Biochemist: The target is a thioredoxin domain-containing protein from Chloroflexota.

Target sequence: MDPVITPGDTAPDFSLSDLAGETHHLADERGHVVVLNFWSVVCPWSLRADEDLAELSHEWQPRLTYWLIASNADETIDALRSAAAERSLGVVLRDEEQRLADRYGVITTPQFFVIDAHGLVRYSGALDDVTFRNRTPSRAYLAEAVKSVLEGRPPDPATTPAYGCSLVRFTPVENQFSG

Starting minibinder: SKEQRQKLLEENYAMLQEDLAEAQKELKQALRDDKQLGGKNKKQKALIKSYKQAIKMFKSSIKIVKEEMKQ

The predicted pose of the binder on its target:
Amino acid sequence: MDPVITPGDTAPDFSLSDLAGETHHLADERGHVVVLNFWSVVCPWSLRADEDLAELSHEWQPRLTYWLIASNADETIDALRSAAAERSLGVVLRDEEQRLADRYGVITTPQFFVIDAHGLVRYSGALDDVTFRNRTPSRAYLAEAVKSVLEGRPPDPATTPAYGCSLVRFTPVENQFSG
Amino acid sequence: SKEQRQKLLEENYAMLQEDLAEAQKELKQALRDDKQLGGKNKKQKALIKSYKQAIKMFKSSIKIVKEEMKQ
Repeated sequence: MDPVITPGDTAPDFSLSDLAGETHHLADERGHVVVLNFWSVVCPWSLRADEDLAELSHEWQPRLTYWLIASNADETIDALRSAAAERSLGVVLRDEEQRLADRYGVITTPQFFVIDAHGLVRYSGALDDVTFRNRTPSRAYLAEAVKSVLEGRPPDPATTPAYGCSLVRFTPVENQFSG
Repeated sequence: SKEQRQKLLEENYAMLQEDLAEAQKELKQALRDDKQLGGKNKKQKALIKSYKQAIKMFKSSIKIVKEEMKQ
């Protein structure tokens, strides 16, 4: 059974390579807040998040670590590198075979996690309350959650529904053979 | 749990269908507006392009979610 990540859970540990081949370990980030952005090159909702976070994510440094997680099976490393350069993105980690996305229960990009300095998940969800059908923002969920965690307070809300595009994965077609 | 994942997929599917329907309505209106503007307004052309891209992504996401719900 795939786990459901809830606030207060230990963040599933990982080691993933970035686009330059450098390996990053979540466990090395103890003592710092970590923001994960399960992200897509082509999803317009990820693009909007990249644009909205361009200044804020720069201001977060060096107080916290911000990693984009590329989990879509149909995005090539060249596409990832081009998008990262074009959008001046920081560290993009490759989640080949969607193993991290599965462990975090991610089905939608973008989806954000805020992990505190002790390695506990404190927020999971959307950037804000904007959707295609609700275009007027009233809550900046991710920014509020990051501020709360940096100040040692629980985010409110601690979870929100992720909004975006379906994550593309390599899924065995077991029911077609069994069925 | 499988039940929690299935519920999440079903909720996502319903939301995507509503968004697709809204995007199709908005594209239809944007195309009418473009025709009234003579088809030369760059801002209107960019808007039409953005709605077409959104519809493509909603359709792709719906296909993925439908396949995942079979598991």

Structural biologist: Every structure and every effect on binding here is computed rather than measured.

Biochemist: The first trial swaps E11→D in the binder's helix 1. What happens?

Structural biologist: Predicted binding is stronger. The side chain shortens but stays acidic, and neither version keeps a steady hold on the target, so the contacts don't explain the gain. This design becomes the reference, the best so far, on which new swaps are made.

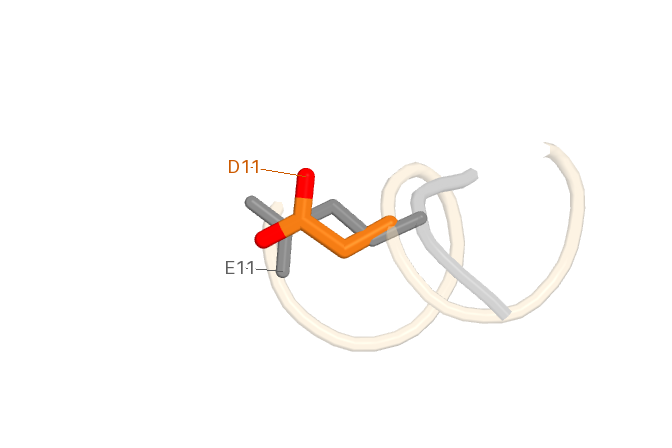
E11→D, with the old side chain gray and the new one orange; target residues, blue in close-ups, are too distant to appear here. Throughout, dashed lines are the polar contacts of just the one model drawn; the text goes by what most predictions agree on, which may be fewer bonds.

Biochemist: What about N12→H in helix 1, with Q53→E and S61→N in helix 2?

Structural biologist: Together they are expected to help, and all three enter the reference. Binder N12 hydrogen-bonds to target T108, whereas H12 rests against T108 and S166 and hydrogen-bonds to the latter. Binder N61 keeps serine's backbone hydrogen bonds with target S166 and also reaches C165. Position 53 has no lasting contact either way. A closer polar fit around S166 may be the reason, but no single swap can take the credit.

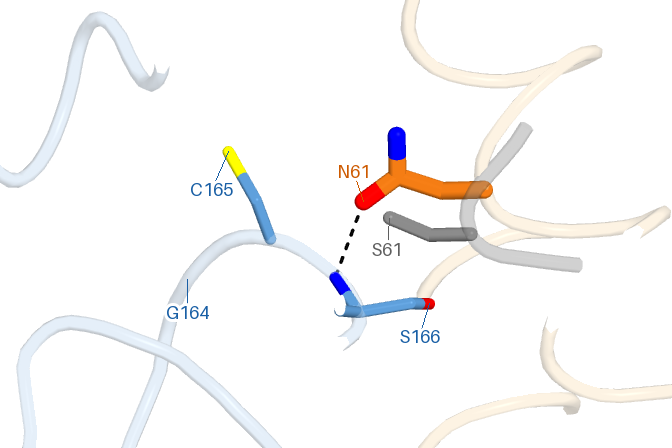
S61→N with target G164, C165 and S166.

Biochemist: How does D19→G in helix 1 fare?

Structural biologist: Predicted binding is much weaker. The aspartate lies against target F132 and Y163 and hydrogen-bonds to the tyrosine, while glycine only grazes F132. Losing that anchor probably matters, and glycine may also loosen the helix. D19 stays.

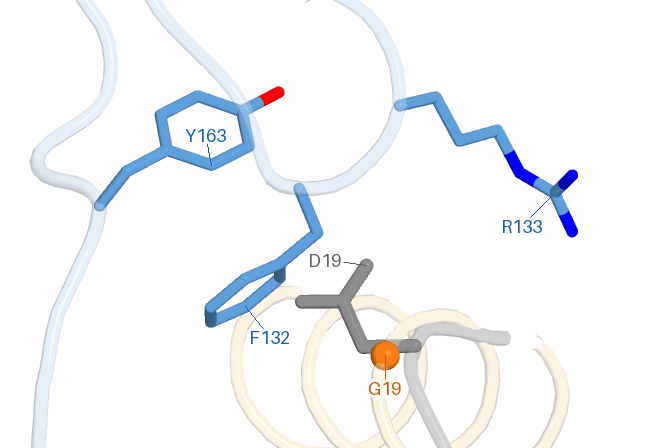
D19→G beside target F132, R133 and Y163.

Biochemist: And D19→Q, combined with F58→M and E67→I in helix 2?

Structural biologist: That set is expected to hurt badly. Binder Q19 and M58 still meet target F132, and I67 finds a new partner in F170. However, position 19 loses its hydrogen bond to target Y163, and binder H12 shifts its own from S166 to T108. The added nonpolar contact apparently cannot compensate, so none is kept.

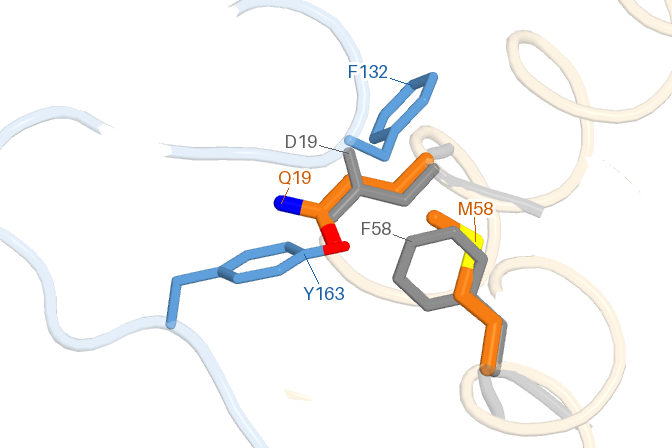
D19→Q and F58→M near target F132 and Y163, with the old binder laid onto the new pose.

Biochemist: What does M15→E in helix 1 do?

Structural biologist: It makes predicted binding stronger. Glutamate preserves methionine's contact with target Y163 and adds a salt bridge to R133, which now pairs with binder D19 too. Positions 15 and 19 lie about one helical turn apart, so their negative charges plausibly cooperate around the positive arginine. E15 joins the reference.

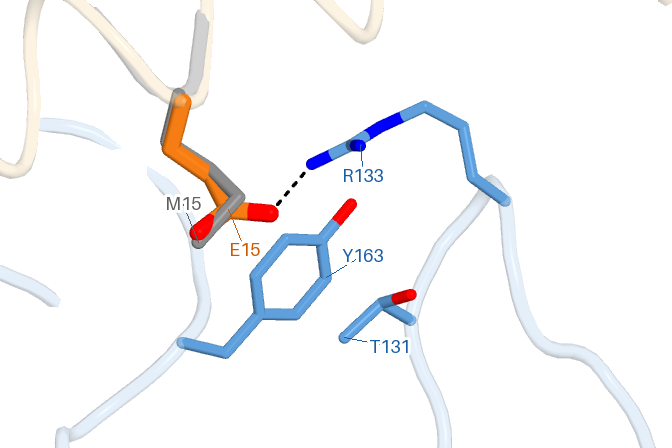
M15→E with target T131, R133 and Y163.

Biochemist: What comes of E68→L, near the end of helix 2?

Structural biologist: Much weaker predicted binding, so E68 stays. The glutamate forms a salt bridge with target R169. Leucine leans against R169 and F170 but cannot balance a charge, which suggests that the ion pair is worth more here than nonpolar contact.

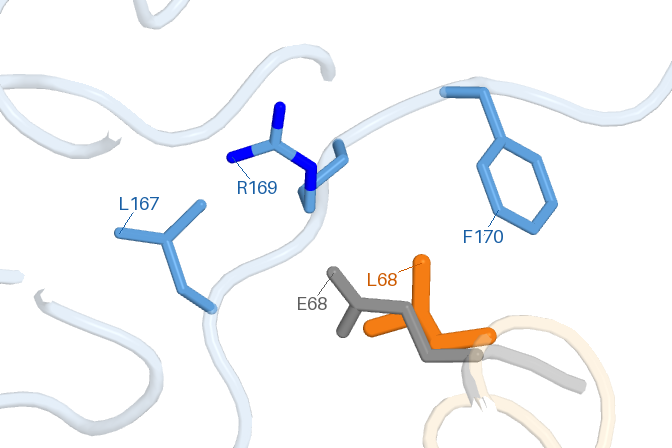
E68→L beside target L167, R169 and F170.

Biochemist: Suppose D19→E comes with M57→I and F58→V in helix 2.

Structural biologist: Predicted binding is far weaker, and the set is dropped. In the reference, binder D19 engages target F132, R133 and Y163, M57 touches target P44, and F58 meets F132. The variant cannot be placed reliably on the target, so its contacts are unknown and the blame can't be divided.

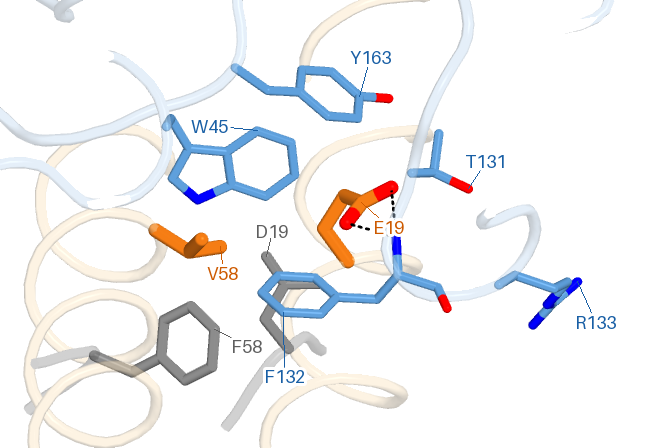
D19→E and F58→V with target W45, F132, R133 and Y163.

Biochemist: How about E67→K in helix 2?

Structural biologist: Predicted binding is essentially unchanged. Glutamate has no stable partner on the target, while lysine hydrogen-bonds to T171. A bond from such a flexible side chain may gain little over bonding to water. The reference keeps E67.

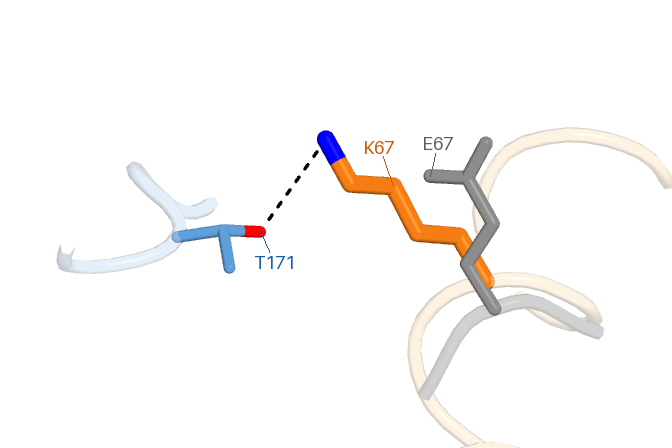
E67→K and target T171.

Biochemist: The next trial combines L8→M and H12→T in helix 1 with E68→Y. What is the result?

Structural biologist: They are expected to hurt greatly and are left behind. The swaps alter the binder residues that touch target I107, hydrogen-bond to S166 and pair with R169. Tyrosine lacks the charge for that pairing, but with no trustworthy model of the bound variant, its share of the loss is uncertain.

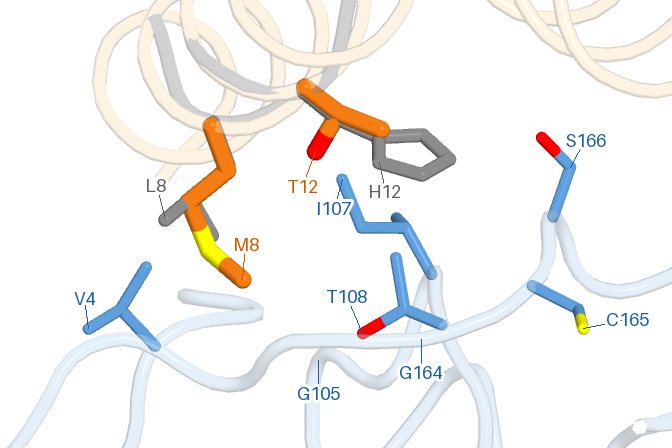
H12→T and L8→M near target I107, T108 and S166, with the variant laid onto the earlier pose.

Biochemist: And R5→Y, early in helix 1?

Structural biologist: It leaves predicted binding about level, so R5 remains. The arginine sits near target R169, a like charge. Tyrosine removes that repulsion, hydrogen-bonds to R169 and settles against target G105 and I107. That looks favorable, and the contacts don't explain why no gain follows.

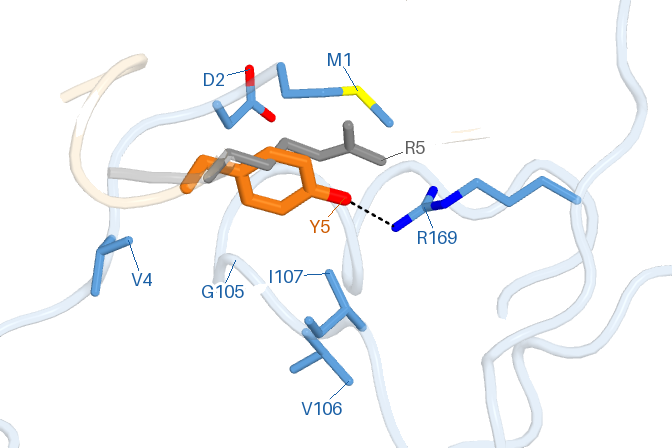
R5→Y among target residues including G105, I107 and R169.

Biochemist: What about Q4→E in helix 1, together with D19→Q and F58→L?

Structural biologist: Predicted binding becomes much weaker, and the reference stands. Binder Q4 normally touches target V4, while D19 and F58 both meet F132. No dependable arrangement emerges for the variant. Neutral glutamine cannot reproduce D19's salt bridge to target R133, though this trial doesn't isolate that effect.

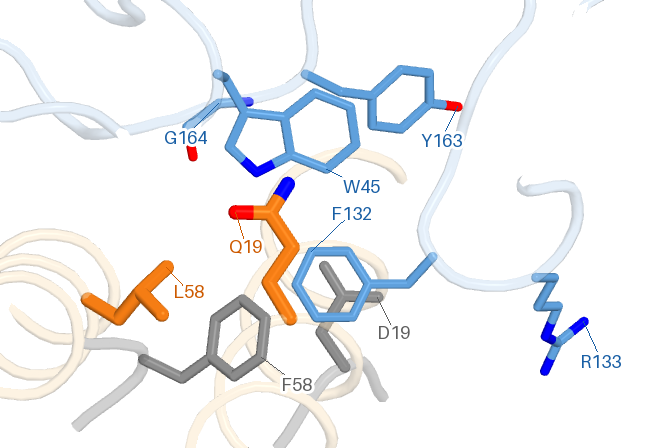
D19→Q and F58→L with target W45, F132, R133 and Y163.

Biochemist: How does D19→T do alone?

Structural biologist: It is expected to hurt a great deal and isn't kept. Threonine still touches target F132, but lacks aspartate's hydrogen bond to Y163 and salt bridge to R133. Binder E15 also loses its bridge to R133, and H12 lets go of target S166. D19 therefore seems to support a wider network.

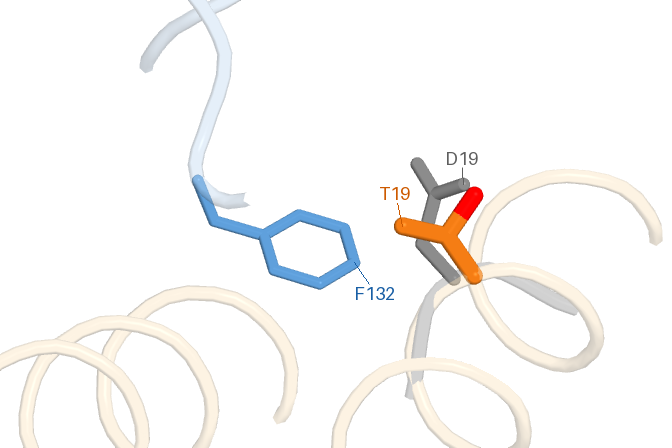
D19→T by target F132, with the old binder laid onto the new pose.

Biochemist: What happens with Y51→L in helix 2?

Structural biologist: Little changes in predicted binding. Tyrosine rests on target F132, whereas leucine scarcely reaches it. Other binder residues also surround that ring, which may make this contact dispensable. The reference retains Y51.

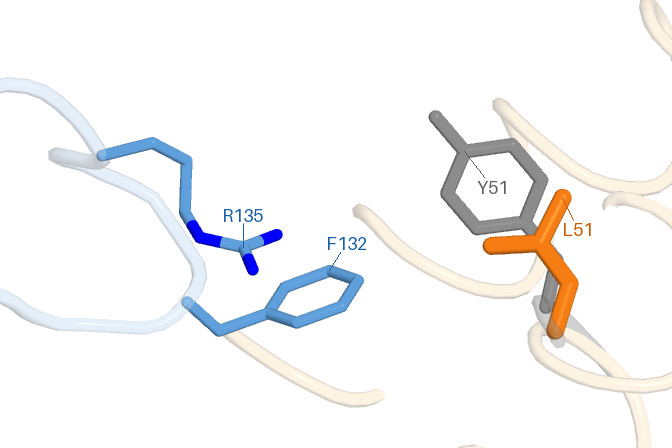
Y51→L near target F132 and R135.

Biochemist: And F58→L by itself?

Structural biologist: Predicted binding is far weaker, so F58 stays. Phenylalanine sits against target F132, and with leucine the binder has no convincing placement. Both are hydrophobic, so the ring's size or flat shape is probably what counts. The earlier combinations containing methionine, valine or leucine here fit that reading.

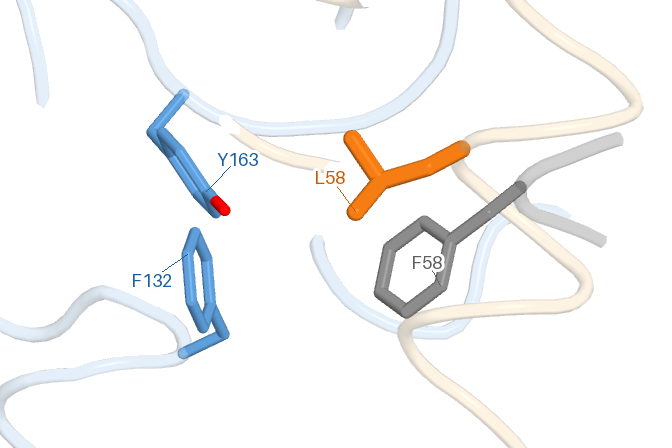
F58→L with target F132 and Y163.

Biochemist: What is the effect of H12→I?

Structural biologist: That swap is expected to hurt severely, and H12 is retained. Isoleucine touches target I107, giving up histidine's contacts with T108 and S166. Its side chain cannot hydrogen-bond, so it is likely a poor match for these two hydroxyl-bearing residues.

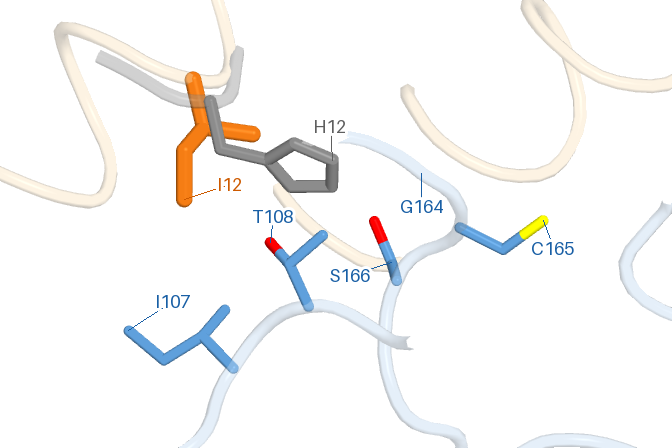
H12→I beside target I107, T108 and S166.

Biochemist: What if H12→I is joined by D19→M and E22→D, all in helix 1?

Structural biologist: Predicted binding is again much weaker, and nothing carries forward. The polar groups that binder H12 and D19 offer to target S166, R133 and Y163 are gone, and E22, which lies against target F132 and R133, is shortened. The modelled complex is too uncertain to reveal new contacts.

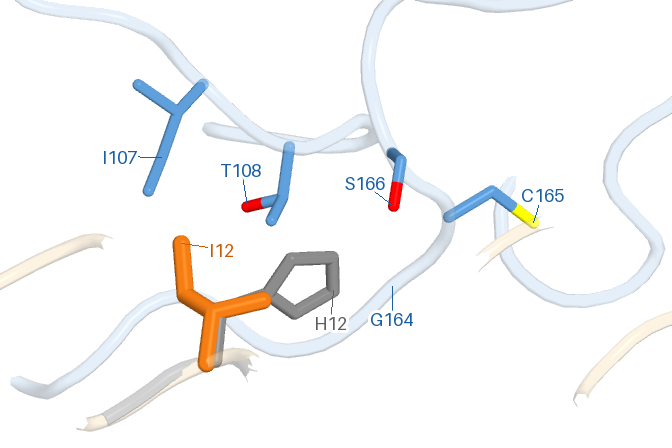
H12→I near target I107, T108 and S166, with the variant laid onto the earlier pose.

Biochemist: And Q4→E with L8→I and H12→I?

Structural biologist: This combination is expected to hurt heavily too. Binder position 4 keeps touching target V4, position 8 moves from I107 to V4, and position 12 again trades T108 and S166 for I107. Since H12→I is so damaging alone, it could account for the loss without the others.

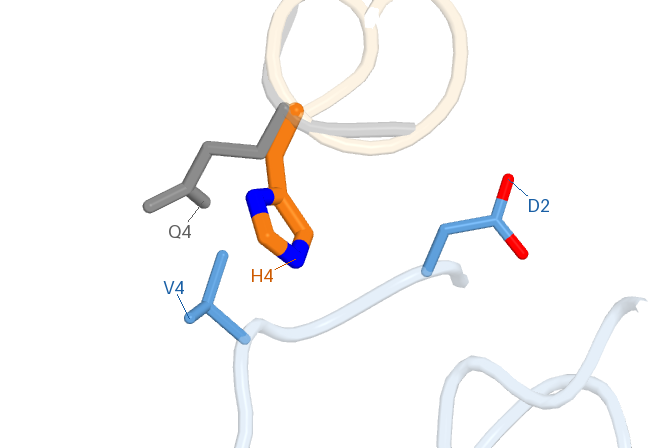
Q4→H, a separate swap, with target D2 and V4.



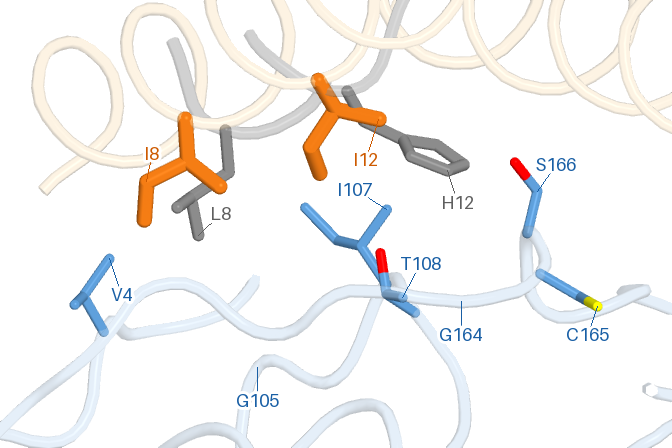
H12→I and L8→I with target V4, I107, T108 and S166.

Biochemist: What about Q4→H alone, the trial just before that combination?

Structural biologist: Predicted binding holds about steady. Glutamine and histidine both touch target V4, so the exchange seems to add nothing, and Q4 stays.

Biochemist: Which design comes out best overall?

Structural biologist: The reference carrying E11→D, N12→H, M15→E, Q53→E and S61→N. Its predicted binding is far stronger than the starting design's, and its interface is modelled with confidence.

Its sequence: SKEQRQKLLEDHYAELQEDLAEAQKELKQALRDDKQLGGKNKKQKALIKSYKEAIKMFKSNIKIVKEEMKQ

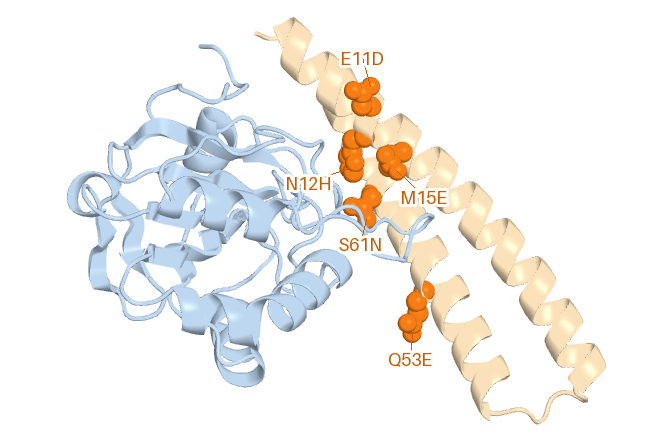
The whole final complex, with the target pale blue, the binder pale orange and side chains that differ from the start as orange spheres.

Biochemist: So what does this target want from a binder?

Structural biologist: The predictions favor acidic side chains facing its arginines: binder E15, E18 and D19 around target R133, and binder E68 opposite R169. D19 also hydrogen-bonds to target Y163. They favor an aromatic ring at binder position 58 against target F132, and histidine at 12 against T108 and S166. Binder N61 also hydrogen-bonds to S166, and L8 and L9 cover target I107, although their individual worth is untested.

Avoid replacing D19, shrinking F58 to an aliphatic residue, or trading the polar interactions of H12 and E68 for hydrophobic contact. Binder positions 4, 5, 51 and 67 tolerate the single swaps tried, but none of those strengthens predicted binding.